# Fitting a minibinder to a type VI secretion protein

This site on a type VI secretion protein from Erwiniaceae mixes leucine, valine and aromatic side chains with serines and charges of both signs. A binder has to cover the nonpolar parts of this mostly helical surface while accommodating the polar groups among them.

Target sequence: MKKPFLLFALGISHAALAISPPATDAYTQPQIFSNWLLNRCAGKVSSDKAFTDDAFKSASVWLEASHLPVDAFSEGDRLIDDYLKMDLTGSIAGNFRMLKCTLLSQSQDAKTVYRKYSASHEPD

Starting minibinder, 85 residues: MISVEKYLEILDEAIEEIKASGGKNIADIAVRVAKKHLPDASHQRIKNVAEKIIFQVYDENGLGEISNEKYEKLAEEYLEKYEKQ

Predicted structure:
Amino acid sequence: MKKPFLLFALGISHAALAISPPATDAYTQPQIFSNWLLNRCAGKVSSDKAFTDDAFKSASVWLEASHLPVDAFSEGDRLIDDYLKMDLTGSIAGNFRMLKCTLLSQSQDAKTVYRKYSASHEPD
Amino acid sequence: MISVEKYLEILDEAIEEIKASGGKNIADIAVRVAKKHLPDASHQRIKNVAEKIIFQVYDENGLGEISNEKYEKLAEEYLEKYEKQ
């Protein structure tokens, strides 16, 4: 009797027809904040409206996935603006605005903002 | 947590309605649209969704303030209004 093959084939058929993106809640809360910073910053540096709209909408998804109070994101916006004002031309030629975004999203400054607002929420 | 699709549905409808109002009644619209799409959700969940939409609209239009009490208070005030009806 090959009844197990029929059940297995049905399960495989469903899985083979779909590719699912990872859920945003599969990411850690620090990663979610970092991803918000990256998408928000990227939208600010672009002059292409379609890209900016996509980046800001992507950031909105990470904002919803976050457990941080919105203060963290207000401070995150100020941190983004500070990074975008920095002059990196002295060491590396070019504007490097996207480099500033990735540097920010992985920075100790971003981690400090995260820890400031996550510590007030952490249970004992 | 709500699904990405549901959140984006709420966000897109709220932003469209806020634009149609000339940028007025941001908190009122955000709360009403969130409650409309989440009729069975808890008070806290609807408030959280609305607060994030209010923050985002203010932030994108250069109206962002550093005080989180503003956004949460607005969401709470309008949500309580709709719950009393």

All structures and outcomes here are computed predictions, with no experimental check. Each design applies swaps to the best binder so far, called the reference, which at first is the starting sequence.

## 1. I2H, Y7R, F55L, D59K

Binder Ile2 grazes target Glu64, and binder Tyr7 lies against target Ser60 and Glu64. Binder Phe55 covers target Leu63, Val70, Phe73 and Ser74, while binder Asp59 pairs with target Arg40. Swapping all four is predicted to impair binding severely. No reliable pose emerges, so the loss of two aromatic rings is only a plausible cause.

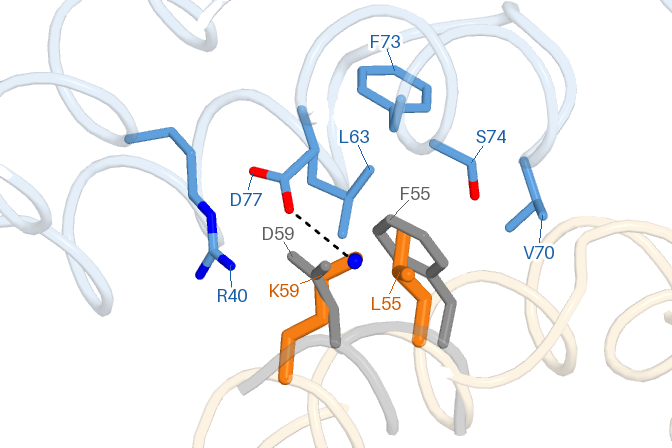
F55L and D59K beside target Arg40, Leu63, Val70, Phe73 and Asp77, with old side chains gray, new ones orange and target residues blue. Each close-up shows one of several predicted models, with close polar atoms joined by dashes; the text goes by what most predictions agree on, which may be fewer bonds.

## 2. D59M

Binder Asp59, in helix 3, forms a salt bridge with target Arg40 but also sits near the like charge of target Asp77. The swap is computed to be favorable, and this design becomes the reference.

Methionine rests against both target residues, suggesting that relief from repulsion and added packing outweigh the lost bridge. Elsewhere, binder Tyr7 replaces binder Gln56 as hydrogen-bond partner to target Ser60, and binder Arg45 pairs with target Glu64.

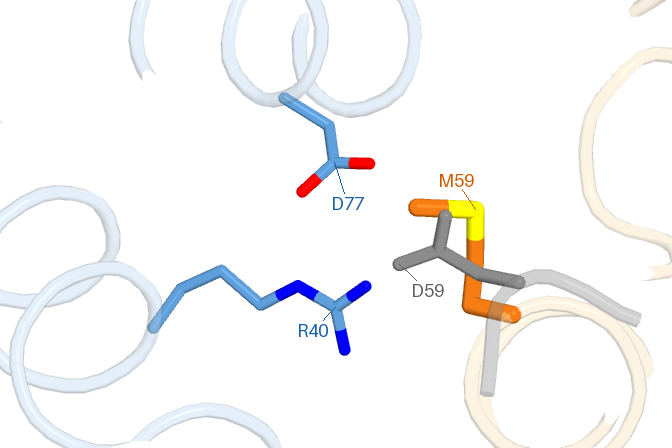
D59M with target Arg40 and Asp77.

## 3. E65G, N68D, K70L, Y82K

Binder loop residue Glu65 pairs with target Arg78. In binder helix 4, Asn68 touches target Val70 and Asp71, while the binder's Lys70 and Tyr82 make no lasting target contact. This design is inferior by the score. None of the new residues engages the target, so lost contacts may contribute, though no swap is isolated.

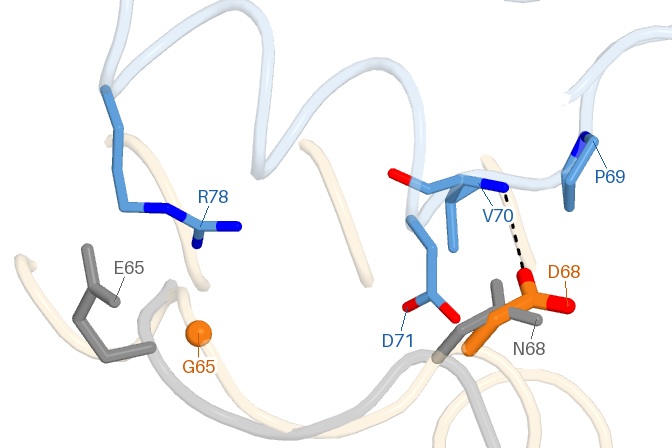
N68D and E65G near target Pro69, Val70, Asp71 and Arg78.

## 4. V31A

Binder Val31 sits in helix 2, off the interface. Shortening it is predicted to impair binding. Alanine also makes no target contact, and the small shifts elsewhere do not explain the result.

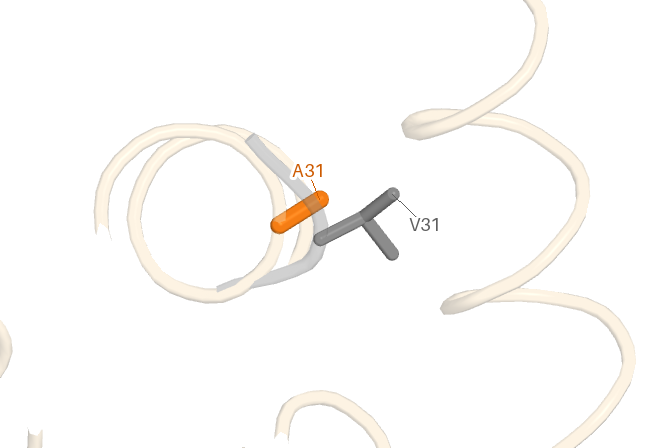
V31A, with no target residue near enough to draw.

## 5. Q44N, N48S, E65G, N68D

Binder Gln44 and Asn48, in helix 3, have no steady target partners; binder Glu65 and Asn68 meet target Arg78, Val70 and Asp71. Predicted binding is essentially unchanged, and the reference stays.

The bridge to target Arg78 disappears, and binder Asp68 hydrogen-bonds to target Ser74 while lying near the like charge of target Asp71. Design 3 shares E65G and N68D, so its decline may owe more to K70L or Y82K.

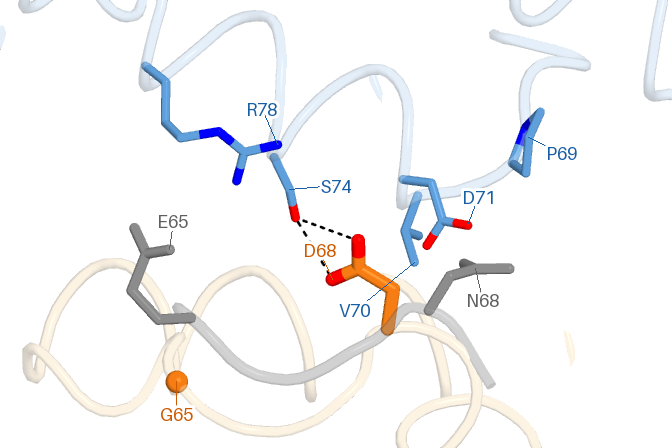
N68D and E65G with target Val70, Asp71, Ser74 and Arg78.

## 6. V4F, S42Y, Q56H, M59D

Binder Val4 touches target Val61, and binder Ser42 lies in a loop off the interface. Binder Gln56 meets target Ser60 and the backbone of target Phe56, while binder Met59 contacts target Arg40 and Asp77. The combination is computed to be strongly unfavorable, with no dependable pose. Restoring aspartate probably contributes, and a ring at binder position 4 may add crowding.

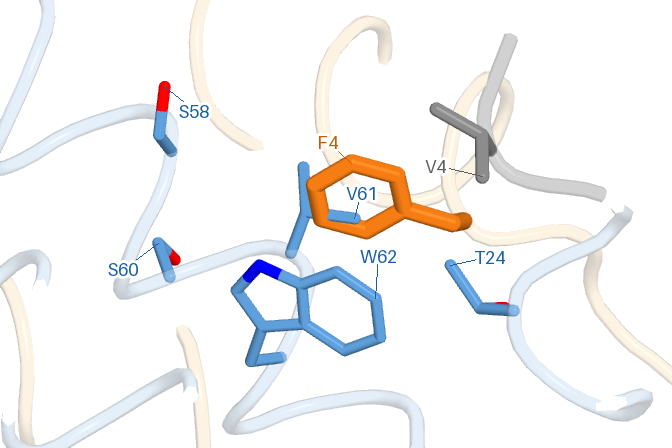
V4F laid onto the earlier design's pose, near target Thr24, Ser60, Val61 and Trp62.

## 7. N25D

Binder Asn25 lies in a loop without lasting target contact. The design is level with the reference by the score and is not kept. The new charge finds no target partner, which may explain the indifference.

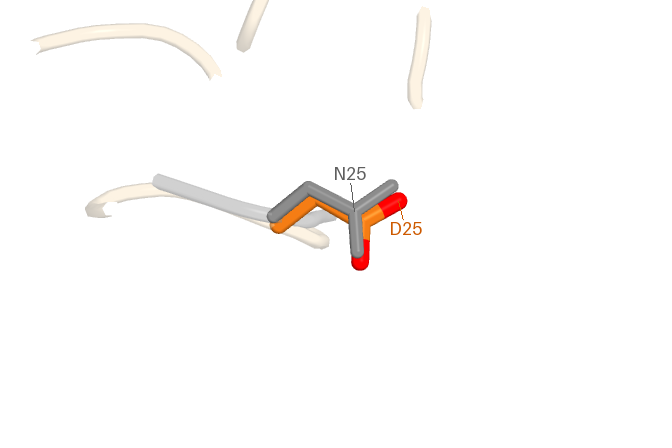
N25D, with no target residue in drawing range.

## 8. E72R

Binder Glu72, in helix 4, has no steady target partner. Reversing its charge is computed to be unfavorable. Arginine only brushes target Pro69 and forms no salt bridge with the target; the contacts leave the decline unexplained.

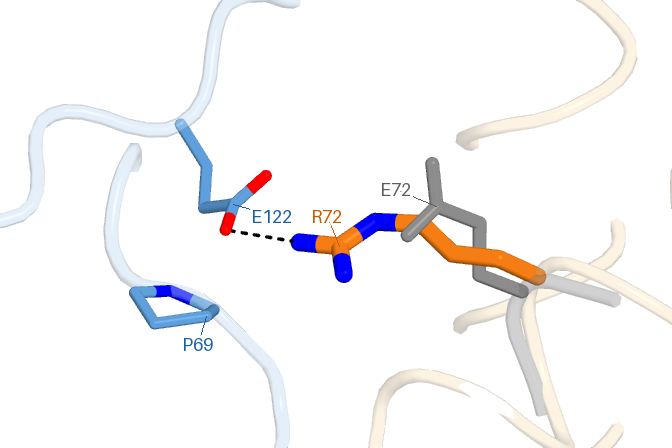
E72R with target Pro69 and Glu122.

## 9. L8A

Binder Leu8, in helix 1, nestles against target Lys57 and Val61. The swap is predicted to impair binding. Alanine holds neither contact, probably because a methyl group is too short to cover the valine and the lysine's hydrocarbon stem.

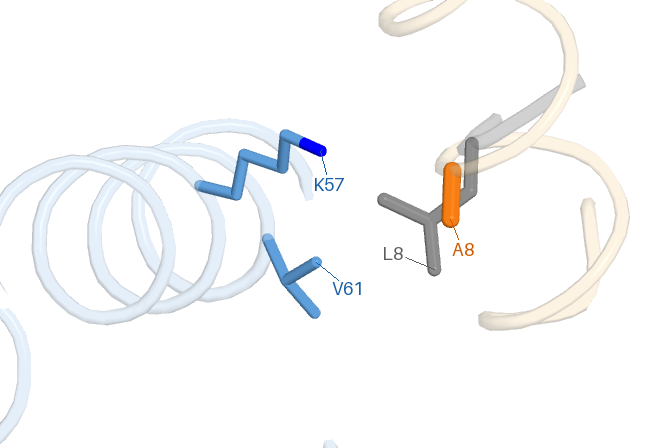
L8A opposite target Lys57 and Val61.

## 10. N25D, A50L, E65G, S67T

Of these binder residues, only Glu65 has a steady partner, target Arg78. By the score, the design is far inferior, and its placement is uncertain. N25D and E65G have both appeared in neutral designs, so suspicion falls on the other swaps, particularly A50L, whose bulk could disturb packing around binder helix 3.

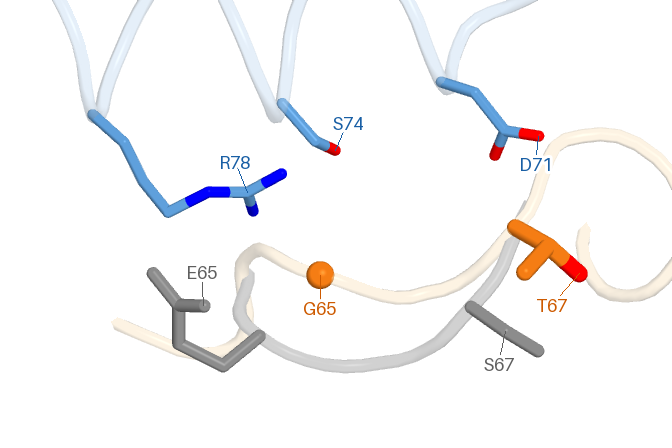
E65G and S67T near target Asp71, Ser74 and Arg78.

## 11. Y7F, L8I, D12E, E60D

Binder Tyr7 hydrogen-bonds to target Ser60, binder Leu8 and Asp12 both meet target Lys57, and binder Glu60 leans on target Phe56. Together the swaps are computed to be unfavorable.

Binder Phe7 keeps its packing but lacks the bonding hydroxyl, and binder Ile8 reaches only target Val61. Binder Glu12 retains its salt bridge and binder Asp60 gains one with target Arg40, but binder Arg45 loses target Glu64. The losses apparently outweigh the gain, despite the similar side chains.

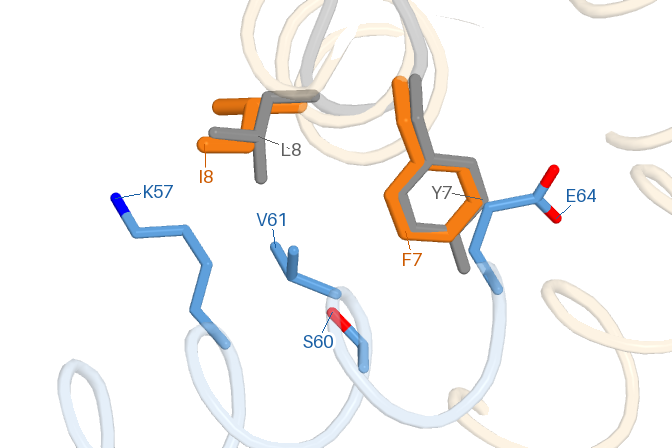
Y7F and L8I against target Lys57, Ser60, Val61 and Glu64.

## 12. G23F, I46T, E65G, S67T

Binder Gly23 and Ser67, in loops, and Ile46, in helix 3, make no lasting target contact; binder Glu65 pairs with target Arg78. This set is predicted to improve binding, and all four swaps enter the reference.

None of the new residues holds the target. Binder Met59 gains target Trp36, but it does so in designs 4, 7 and 9 too, without benefit. An effect on the binder's own conformation is possible.

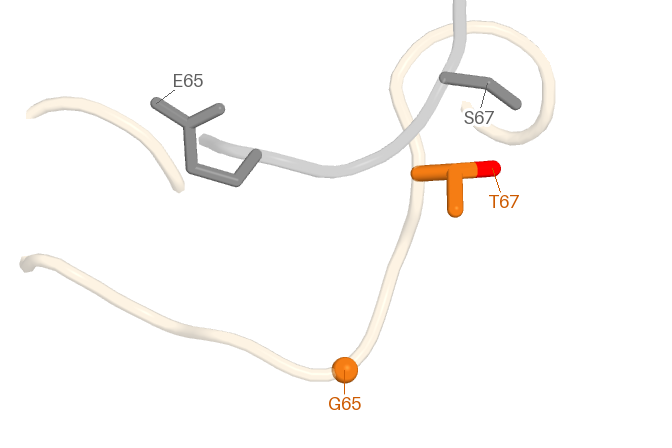
E65G and S67T, with the old binder laid onto the new pose and no target residue close enough to draw.

## 13. I2H, K52F, F55V, Q56I

Binder Ile2 skims target Glu64. Binder Lys52 hydrogen-bonds to the target backbone at Leu63 and Ser66, as binder Gln56 does at target Phe56. Binder Phe55 covers target Leu63, Val70 and Phe73. The result is far inferior by the score.

Binder His2 has no steady contact. Binder Phe52 and Ile56 still touch the target, but their side chains cannot donate hydrogen bonds, and binder Val55 reaches only target Val70. Lost backbone bonds and poorer nonpolar coverage probably both matter.

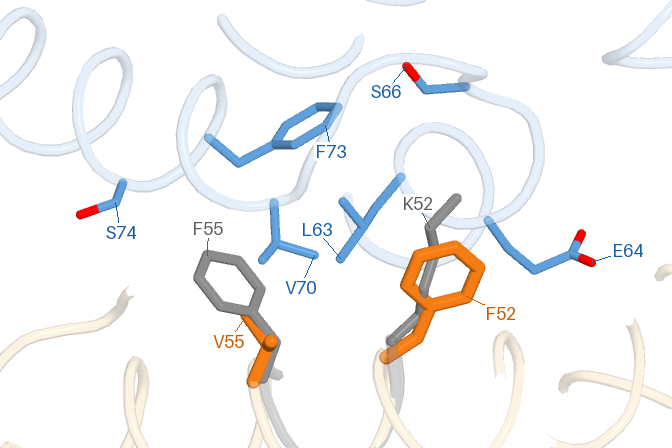
K52F and F55V facing target Leu63, Glu64, Ser66, Val70 and Phe73.

## 14. Q44N, T46I, G65E, Y71R

Binder Tyr71, in helix 4, lightly touches target Val70, and the other three positions have no steady partner. These swaps are predicted to impair binding greatly, leaving no credible pose. Two of them undo part of design 12, and Y71R may remove aromatic support within the binder, but their effects cannot be separated.

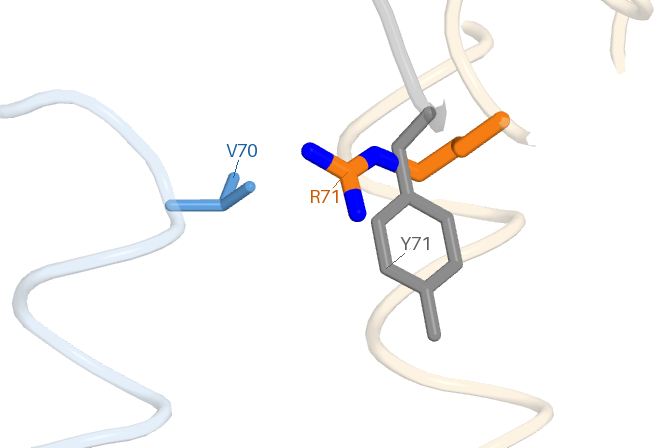
Y71R beside target Val70.

## 15. I2Y, V49Y, M59N, E69H

Binder Ile2 and Val49 graze target Glu64, binder Met59 contacts target Trp36, Arg40 and Asp77, and binder Glu69 has no partner. The set is computed to be roughly neutral, so the reference stands.

Binder Tyr49 hydrogen-bonds to target Glu64, while binder Asn59 keeps only target Asp77 and binder Tyr7 loses target Ser60 and Val61. Gains and losses may cancel, and asparagine, like methionine, avoids a charge clash.

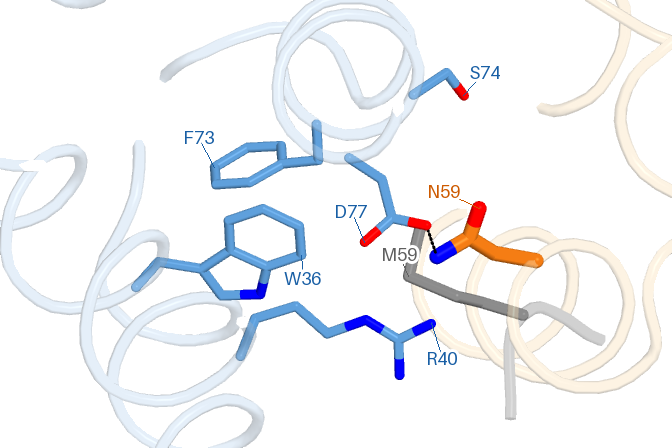
M59N among target Trp36, Arg40, Phe73, Ser74 and Asp77.

## 16. V31A, Q44N, Y58K, E72R

Binder Val31, Gln44, Tyr58 and Glu72 all lack steady target contacts. The design is superior by the score and becomes the reference.

Binder Arg72 now forms a salt bridge with target Asp71, binder Asn44 brushes target Pro123, and binder Leu8 regains target Lys57. The bridge plausibly helps, yet V31A and E72R are each unfavorable alone on an earlier reference. The gain therefore seems to depend on the accompanying swaps or on those from design 12.

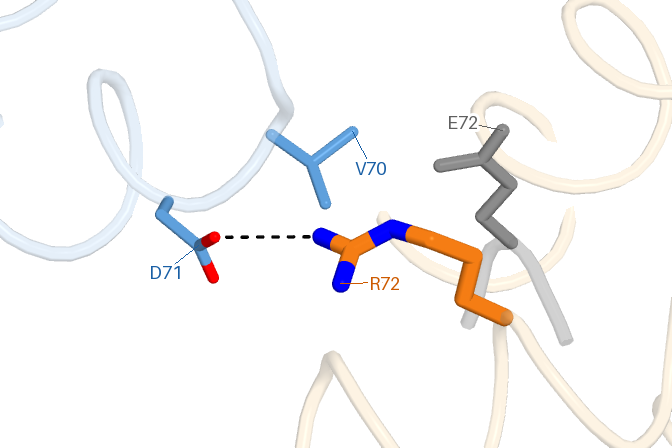
E72R with target Val70 and Asp71.

## 17. A31V, M59D, R72E, Y78I

Binder Met59 rests on target Arg40 and Asp77, and binder Arg72 pairs with target Asp71; binder Ala31 and Tyr78 are off the interface. The change is computed to be strongly unfavorable.

Binder Asp59 recovers the bridge to target Arg40 but again sits near target Asp77, while binder Glu72 merely skims target Val70. Placing acids beside this acidic stretch is a likely cause, consistent with design 2, although the other swaps may contribute.

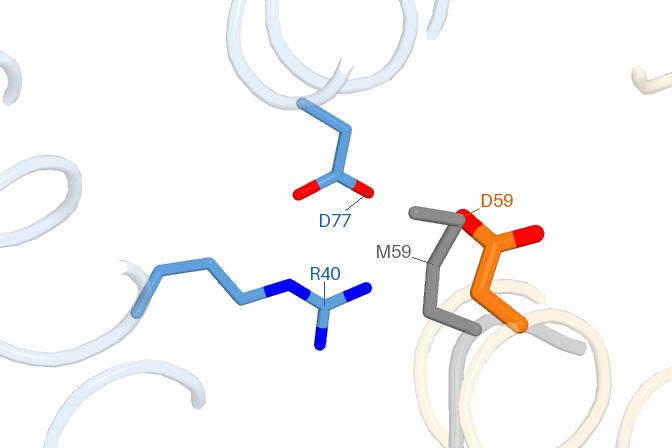
M59D with target Arg40 and Asp77.

## What the target wants from a binder

Design 16 is the best overall, far superior to the start by the score, with a confidently predicted interface. It carries G23F, V31A, Q44N, I46T, Y58K, D59M, E65G, S67T and E72R.

Final sequence: MISVEKYLEILDEAIEEIKASGFKNIADIAARVAKKHLPDASHNRTKNVAEKIIFQVKMENGLGGITNEKYRKLAEEYLEKYEKQ

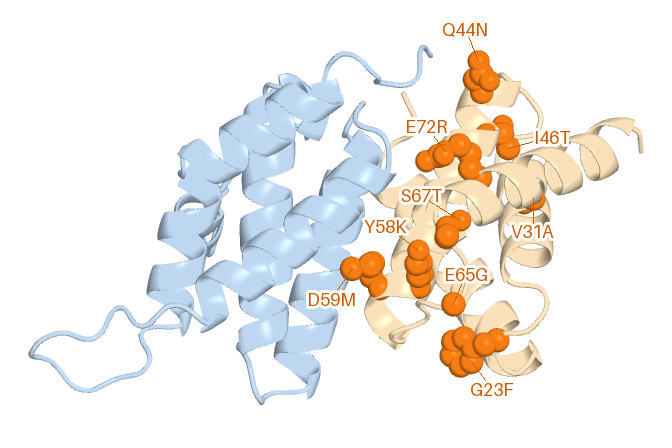
The final complex, with the target pale blue, the binder pale orange and side chains that differ from the start as orange spheres.

On binder helix 3, the predictions favor an uncharged residue such as Met59 against target Arg40 and Asp77, the only gain traced to a single swap. They also favor a large aromatic at binder position 55, over target Leu63, Val70 and Phe73, and donors to the target backbone at binder positions 52 and 56, though that evidence comes from combined swaps.

On binder helix 1, they favor leucine at position 8 over target Lys57 and Val61. The best design also keeps binder Val4 on target Val61, the hydroxyl of binder Tyr7 on target Ser60, and binder Asp12 paired with target Lys57. Elsewhere, binder Arg45 and Arg72 complement target Glu64 and Asp71, and binder Asn68 hydrogen-bonds to target Asp71 and Ser74. The bridge to target Arg78 appears dispensable.

The predictions argue against aspartate at binder position 59, smaller side chains at 8 or 55, and nonpolar replacements at 52 and 56. Swaps outside this central group appear to depend on their context, so each is best judged in the sequence that will carry it.